# Single changes to a minibinder against a Leptospira MORN repeat protein

The target is a MORN repeat protein from Leptospira, possibly a single domain of it.

Target sequence: MDEKKSLKSSMRSKYFIVLFFCIFVFCKSNQKICEGENCRNGKHTVPFENGDIFEGDFLEDIKHGFGKYQHLNGDTFEGEYKYGYKDGPGSYRYANGDQFIGNYVKGKKQGLGKYIFADGFILEGTWFQNELSGKAKITNAKGSLVLEGYWHQNSFIGFKPKQESNDTIEISNPK

Starting binder: MDDEEERELEERIRRILRILAYLLEQGMKLAADDVDDEEREERRERHKMIMKMFKSYLRELERLIRELRRRRRR

Predicted starting complex, target first:
């Protein structure tokens, strides 16, 4: 056994618990994600230098398949990856308690989705490249419709007031 | 009947709708999850403030619509 392999173990035995936990356990159980054929495919848990952690499927060292990404700041994502991007169904939970549930295309929110506010309001709508686009509605924590409106390329076009069985209120759109 | 008061209430509702539209647009931009950690922290604080203001104006809108409906039933 040459000195470099012994020194890696010895140097990491100086920081044995930390290196064993971060490098040996994570990289070695699915070990050395980016080295040789040993780390290329299947499910792995990978701690990054910035403190983020990914647990999920890899194809040839690239995130591909289902995965869970934990950001150091407390944000989390759980969903499908393709070639390193969020792509397909997923859920993004913000550290402030907000959550997005919907679809992604090449890392960006796209298609039908829900933005759930931490206090229980829910925005349902259609996204295009992270921007709200098309019809959207907001319900409160009790499930009652509060607002229904239209967006185009993140710009508000108009509101549609809540309809009541007995009364209708017409309110002109904002300019 | 107080036509001037109803018109003033409707004008206030329209102003709040414009504020809500702006705040929601800004809040969705700040909710992007593709930024790095340093930018995400700054965006998160601004997002929190924007969404707090949005919810405050949303509650006021609900109150004003209820008031307008009440006056029109008289």

All structures and outcomes here are computed, so each verdict reflects a predicted interface rather than measured binding.

## 1. D37→P

The starting binder is the first template, the design against which a candidate is compared. Its D37, early in helix 2, only grazes target N50.

Proline here is predicted to be harmful, and the template stays. The candidate cannot be placed reliably on the target. So faint a contact hardly explains this, but aspartate's charge may stabilize the start of the helix.

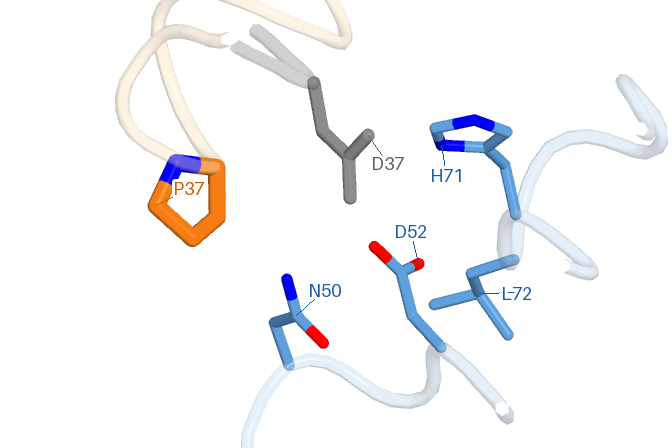
D37→P near target N50, D52 and H71, with the old side chain gray, the new one orange and target residues blue. Only one of the repeated predictions is pictured each time, with dashes for its possible hydrogen bonds; the description keeps to bonds found in a majority of the models.

## 2. E62→L

Binder E62, in helix 2, rests against target V146.

With leucine, predicted affinity falls, and the change is dropped. No dependable binding mode emerges, although leucine seems a natural partner for valine. The position may be largely exposed to water, which would suit glutamate better.

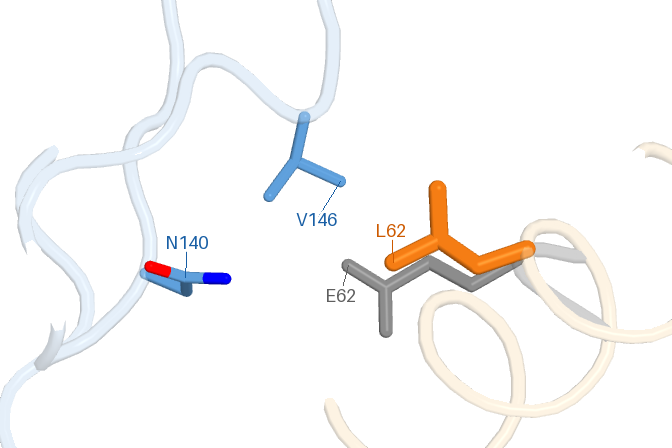
E62→L near target N140 and V146, with the candidate overlaid on the template's pose.

## 3. E25→T

In helix 1, binder E25 lies against target N154.

Predicted affinity rises sharply, and this candidate becomes the template. T25 keeps the N154 contact and both hydrogen-bonds to and nestles against target W151. The binder settles into an adjusted position in which its L24 reaches target I138, M28 reaches F117 and A31 reaches Y94, while its K55 loses contact with target D119. Threonine's short, uncharged side chain probably lets helix 1 seat more closely on the hydrophobic surface.

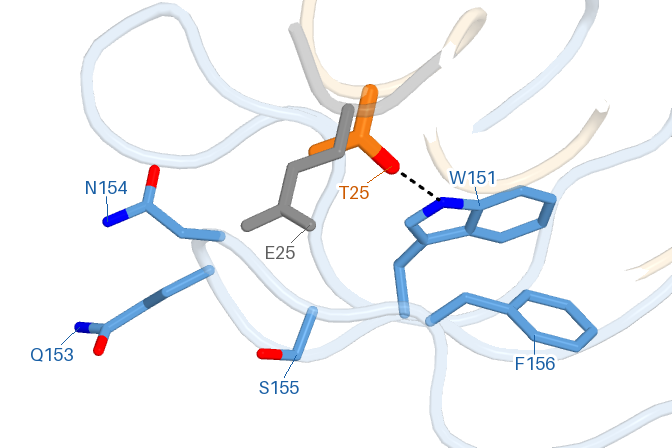
E25→T beside target W151, N154 and F156.

## 4. R44→K

Binder R44, in helix 2, forms a salt bridge with target D75.

Although it preserves the charge, the change is predicted to be harmful and is not kept. K44 loses the bridge and merely brushes target N73. Binder R40 picks up target H71 and N73, but the L24–I138, T25–W151 and M28–F117 packing contacts (binder residue first in such pairs) disappear. Arginine's longer reach and broad guanidinium group probably hold D75 in a way lysine cannot.

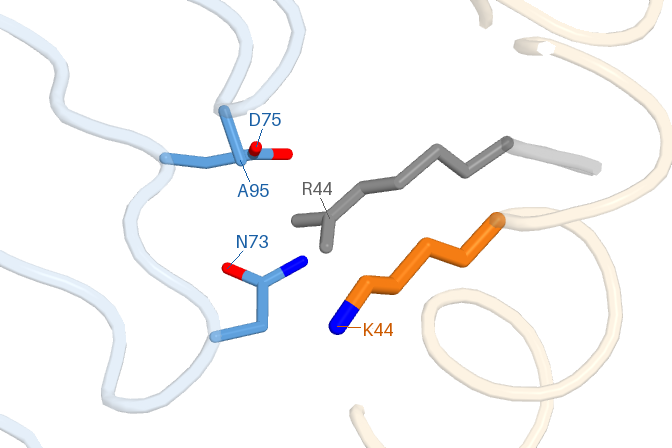
R44→K near target N73, D75 and A95.

## 5. I65→R

Late in helix 2, binder I65 makes a hydrophobic contact with target I169.

Predicted affinity decreases steeply, leaving the template unchanged. R65 instead hydrogen-bonds to the backbone of target V146. Binder F54 and K55 meet target F117, and K55 pairs with target D98, but the T25–W151, M28–F117 and A31–Y115 packing is lost. The new polar bonds apparently do not repay the lost nonpolar contacts.

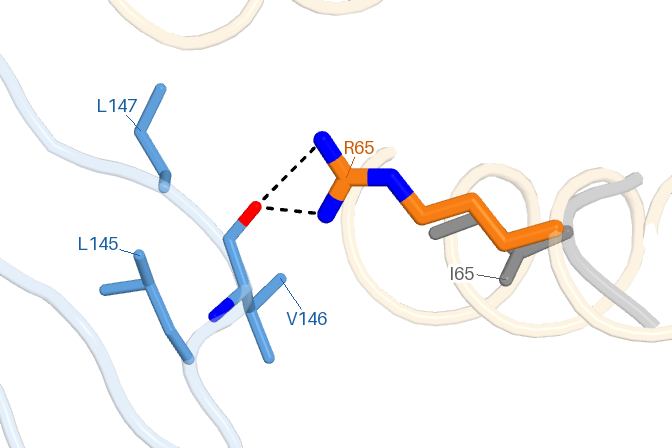
I65→R near target L145, V146 and L147, with the template overlaid on the candidate's pose.

## 6. E62→M

In the present template, binder E62 has no persistent partner on the target.

Methionine is predicted to be harmful, so glutamate remains. M62 finds no lasting partner either, and the contacts do not explain the result. As with leucine, the cost may come from replacing a soluble, charged group on the helix surface with a greasy one.

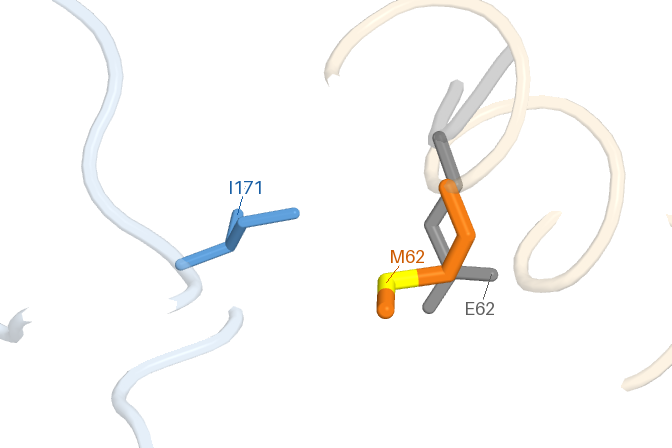
E62→M with target I171 nearby.

## 7. H47→G

Binder H47, in helix 2, makes only glancing contact with target N96, D98 and Y115.

Removing its side chain causes a large fall in predicted affinity, and the candidate is set aside. Its placement on the target becomes uncertain. Glycine probably weakens the helix while leaving empty space beside Y115.

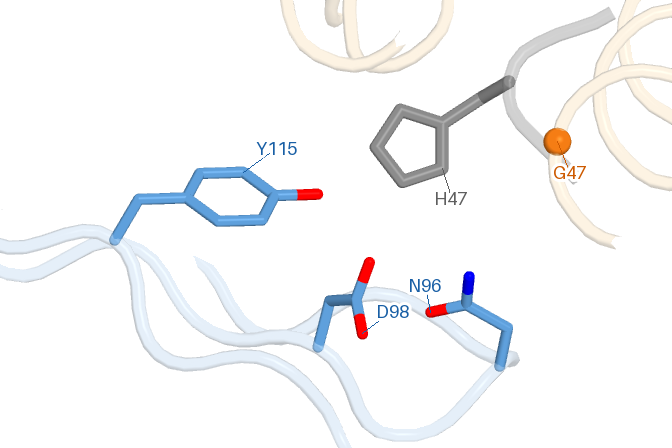
H47→G near target N96, D98 and Y115.

## 8. A21→W

Binder A21 points from helix 1 toward target F156 and touches its ring.

Tryptophan is predicted to be very harmful and is not adopted. W21 contacts target L147, W151, F156 and F159, and binder K29 gains target E131, while binder K55 loses F121. The added contacts look attractive, but so large a ring may wedge the helix out of its best fit.

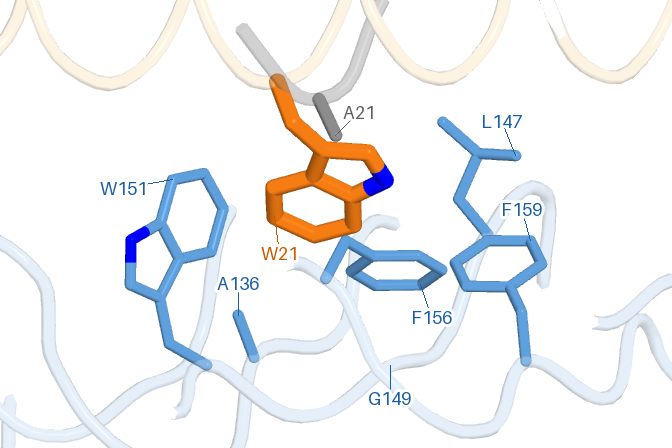
A21→W among target L147, W151, F156 and F159.

## 9. L17→M

One turn earlier in helix 1, binder L17 sits against target F159 and I171.

Predicted affinity falls substantially, and the template keeps leucine. M17 retains both partners and adds target L147. Elsewhere, binder K29 meets target N154 and binder F54 and K55 meet F117, but the L24–I138, T25–W151 and M28–F117 packing goes. Leucine's branched shape may set the position of the helix better than the longer, more flexible methionine.

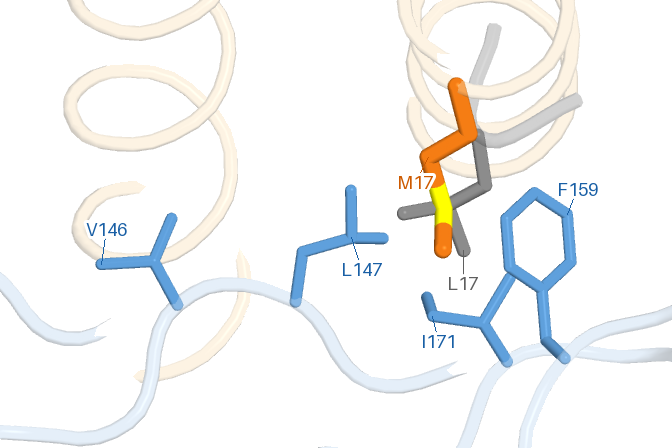
L17→M near target L147, F159 and I171.

## 10. T25→K

Binder T25 hydrogen-bonds to target W151 and lies against both W151 and N154.

The change is predicted to be strongly harmful, so T25 stays. K25 touches only N154, as the original glutamate did. The binder moves, gaining L17–L147, R40–H71 and H47–Y94 contacts, but its L24 leaves target I138 and its M28 leaves F117 and L132. Long side chains of either charge do worse than threonine, which suggests that this site wants a compact, neutral partner for W151.

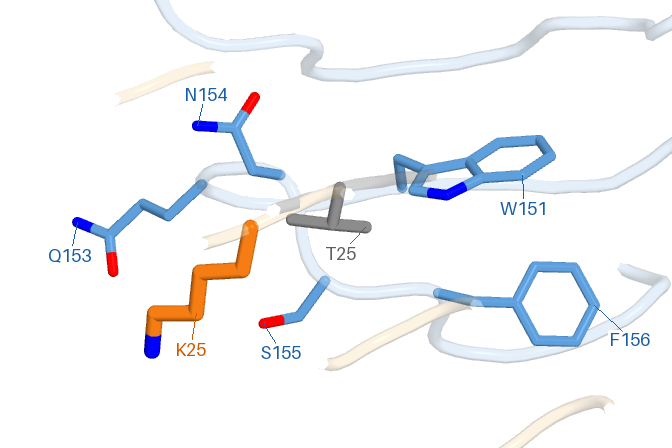
T25→K beside target W151, N154 and F156.

## 11. D33→F

Binder D33 lies in the loop between the helices. It forms salt bridges with target K86 and K109, hydrogen-bonds to Y104 and, through its backbone, to K86, and rests against Y92 and Y104.

Predicted affinity decreases with phenylalanine, and the change is discarded. The binder adopts another binding mode, in which F33 just skims target G107. The lysines and tyrosines appear to form a site for a carboxylate, whose charge and hydrogen bonds a phenyl ring cannot supply.

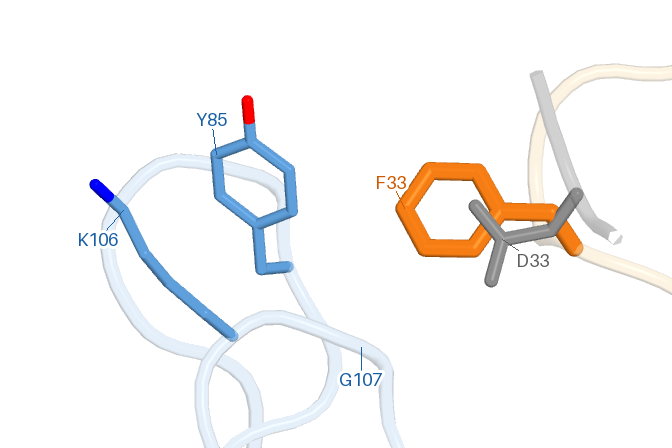
D33→F near target Y85, K106 and G107, with the template overlaid on the candidate's pose.

## 12. D37→T

In this template, binder D37 hydrogen-bonds to target N50 and sits close to the similarly charged target D52.

Threonine brings a large decrease in predicted affinity and is not carried forward. T37 keeps the N50 bond and removes the charge repulsion, yet the binder slides. It gains L17–L147, A21–W151 and F54–F117 contacts and loses the L24–I138, T25–W151 and M28–F117 packing. The local contacts do not account for this, though both proline and threonine remove a charge that may support the start of helix 2.

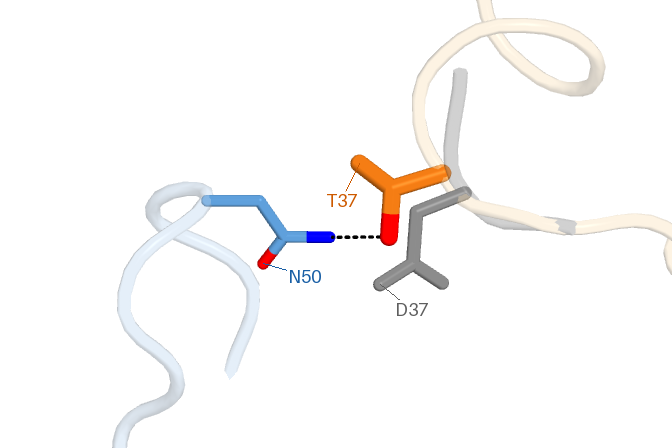
D37→T beside target N50, with the template overlaid on the candidate's pose.

## 13. H47→F

Binder H47 sits at the margin of contact with target N96, D98 and Y115.

Phenylalanine is predicted to be helpful, and the candidate becomes the template, carrying both T25 and F47. The new ring lies against target Y115, although binder F54 loses contact with target I138. Given that histidine makes weak contact and glycine does much worse, the site probably rewards a sizeable nonpolar ring that fills the space next to the tyrosine.

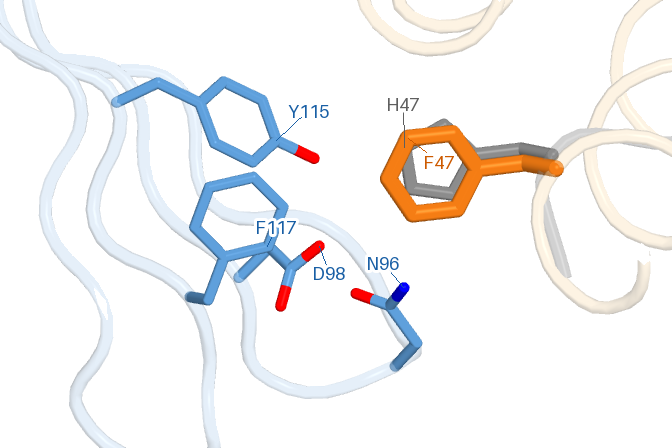
H47→F near target N96, D98, Y115 and F117.

## 14. V35→A

Binder V35, in the loop, makes no sustained contact with the target.

Predicted affinity falls a long way, so valine is retained. A35 has no stable partner either, but the binder repositions. F47–Y94, M51–Y115 and F54–F117 contacts appear, while R18–F159, L24–I138 and M28–F117 are lost. The effect seems indirect: valine may shape the loop that presents binder D33 and D34.

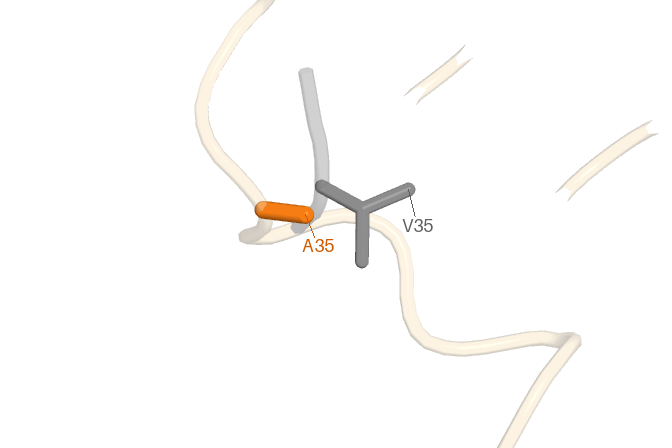
V35→A, with no target residue near enough to be shown.

## 15. R40→Y

In helix 2, binder R40 forms a salt bridge with target D75, as R44 does.

Tyrosine is predicted to be markedly harmful, and the template stands. Y40 hydrogen-bonds to target H71, D75 and Y92, and the binder moves. It adds R14–I169, L17–L147 and F47–Y94 contacts but gives up R18–F159, L24–I138 and M28–F117. Neutral hydrogen bonds seem a poor substitute for the charge pair, perhaps because they favor a position that suits helix 1 less well.

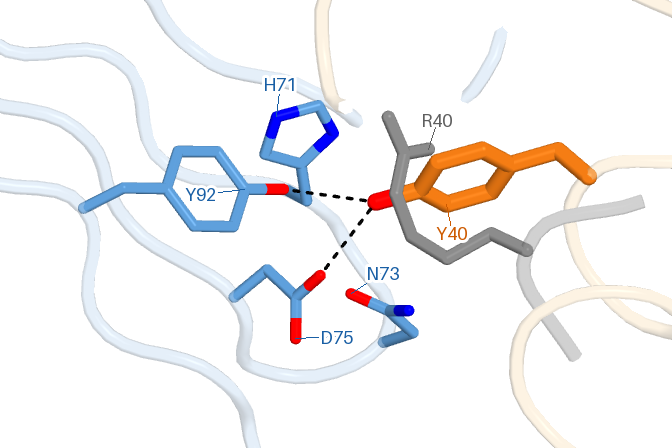
R40→Y among target H71, N73, D75 and Y92.

## 16. D34→Y

Binder D34, in the loop, forms a salt bridge with target K108 and a hydrogen bond with N130.

Predicted affinity decreases greatly, and aspartate stays. The candidate has no trustworthy docked arrangement. Tyrosine removes the negative charge facing a lysine-rich target loop and may also be too bulky for the site.

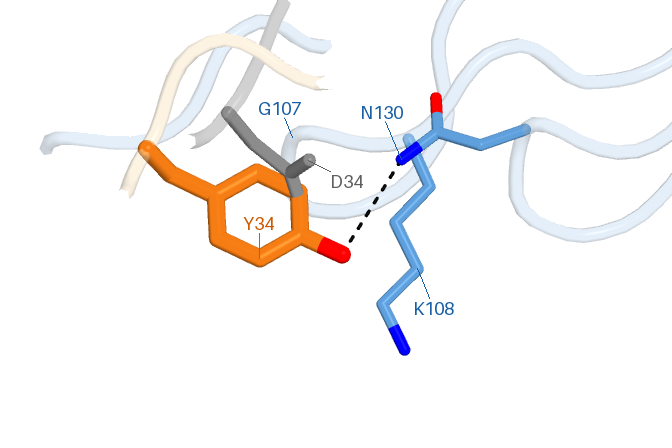
D34→Y near target G107, K108 and N130.

## 17. A21→L

Binder A21 presents its methyl group to target F156.

Leucine is predicted to be highly harmful and is passed over. The binder's position on the target can no longer be assigned with confidence. Since tryptophan also does badly, helix 1 probably runs too close to the target here to admit a large side chain, even a hydrophobic one.

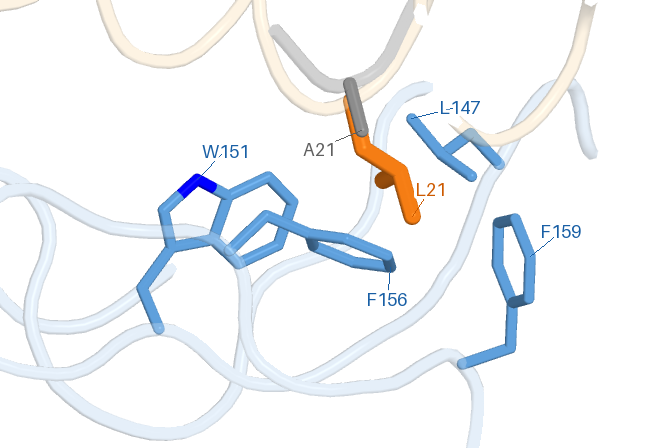
A21→L near target L147, W151, F156 and F159, with the candidate overlaid on the template's pose.

## 18. K55→F

In the current template, binder K55 of helix 2 forms a salt bridge with target D119 and lies along F121.

With phenylalanine, predicted affinity falls heavily, and the change is not kept. No convincing complex is modelled. Lysine likely serves both neighbors, offering its hydrocarbon stem to the ring and its charged tip to the aspartate, whereas phenylalanine can provide only nonpolar contact.

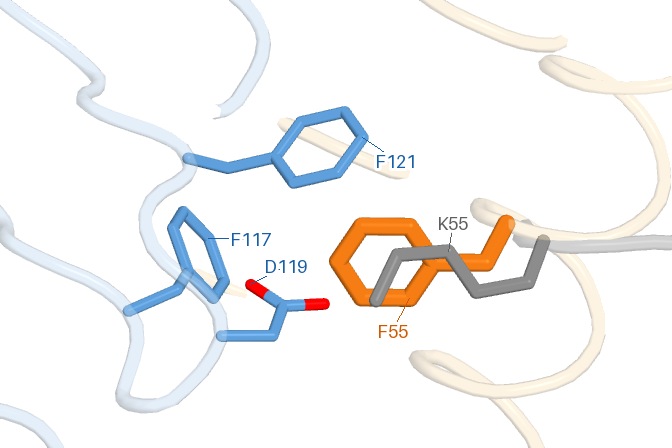
K55→F near target F117, D119 and F121, with the candidate overlaid on the template's pose.

## The best design

The best design combines E25→T and H47→F. Its interface is modelled with confidence, and its predicted affinity is far above that of the starting binder.

Final binder: MDDEEERELEERIRRILRILAYLLTQGMKLAADDVDDEEREERRERFKMIMKMFKSYLRELERLIRELRRRRRR

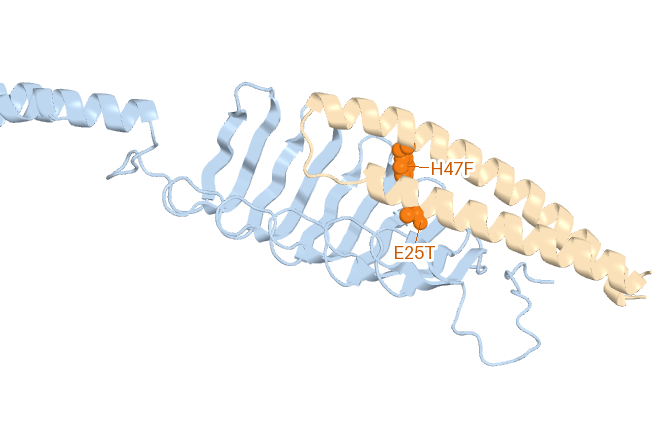
The whole final complex, with the target pale blue, the binder pale orange and the side chains that differ from the start as orange spheres.

## What the target wants from a binder

The predictions favor a closely seated helix 1 on the target's aromatic and aliphatic surface. Binder position 17 prefers leucine against F159 and I171, position 21 a small residue against F156, and position 25 a compact hydrogen-bonding residue such as threonine against W151. Binder L24 and M28, neither of which was varied, cover target Y115, F117, L123, W127, L132, I138 and W151 between them. The L24–I138 and M28–F117 contacts vanish in many poorer candidates and appear to mark a good fit.

Along helix 2, the predictions favor phenylalanine at binder position 47 against target Y115, with binder M51 and L58 covering F117 and F121. Complementary charges flank this core: binder aspartates 33 and 34 face target K86, K108 and K109, binder arginines 40 and 44 face D75, and binder lysine 55 faces D119.

The predictions argue against bulk at binder position 21, long charged side chains at 25, glycine at 47, arginine in place of I65, and aromatic rings in place of salt-bridging residues. They also favor keeping binder V35, D37 and E62, whose direct contacts understate their apparent value. On this target, extra contacts at one position tend not to help when they come at the expense of helix 1's fit.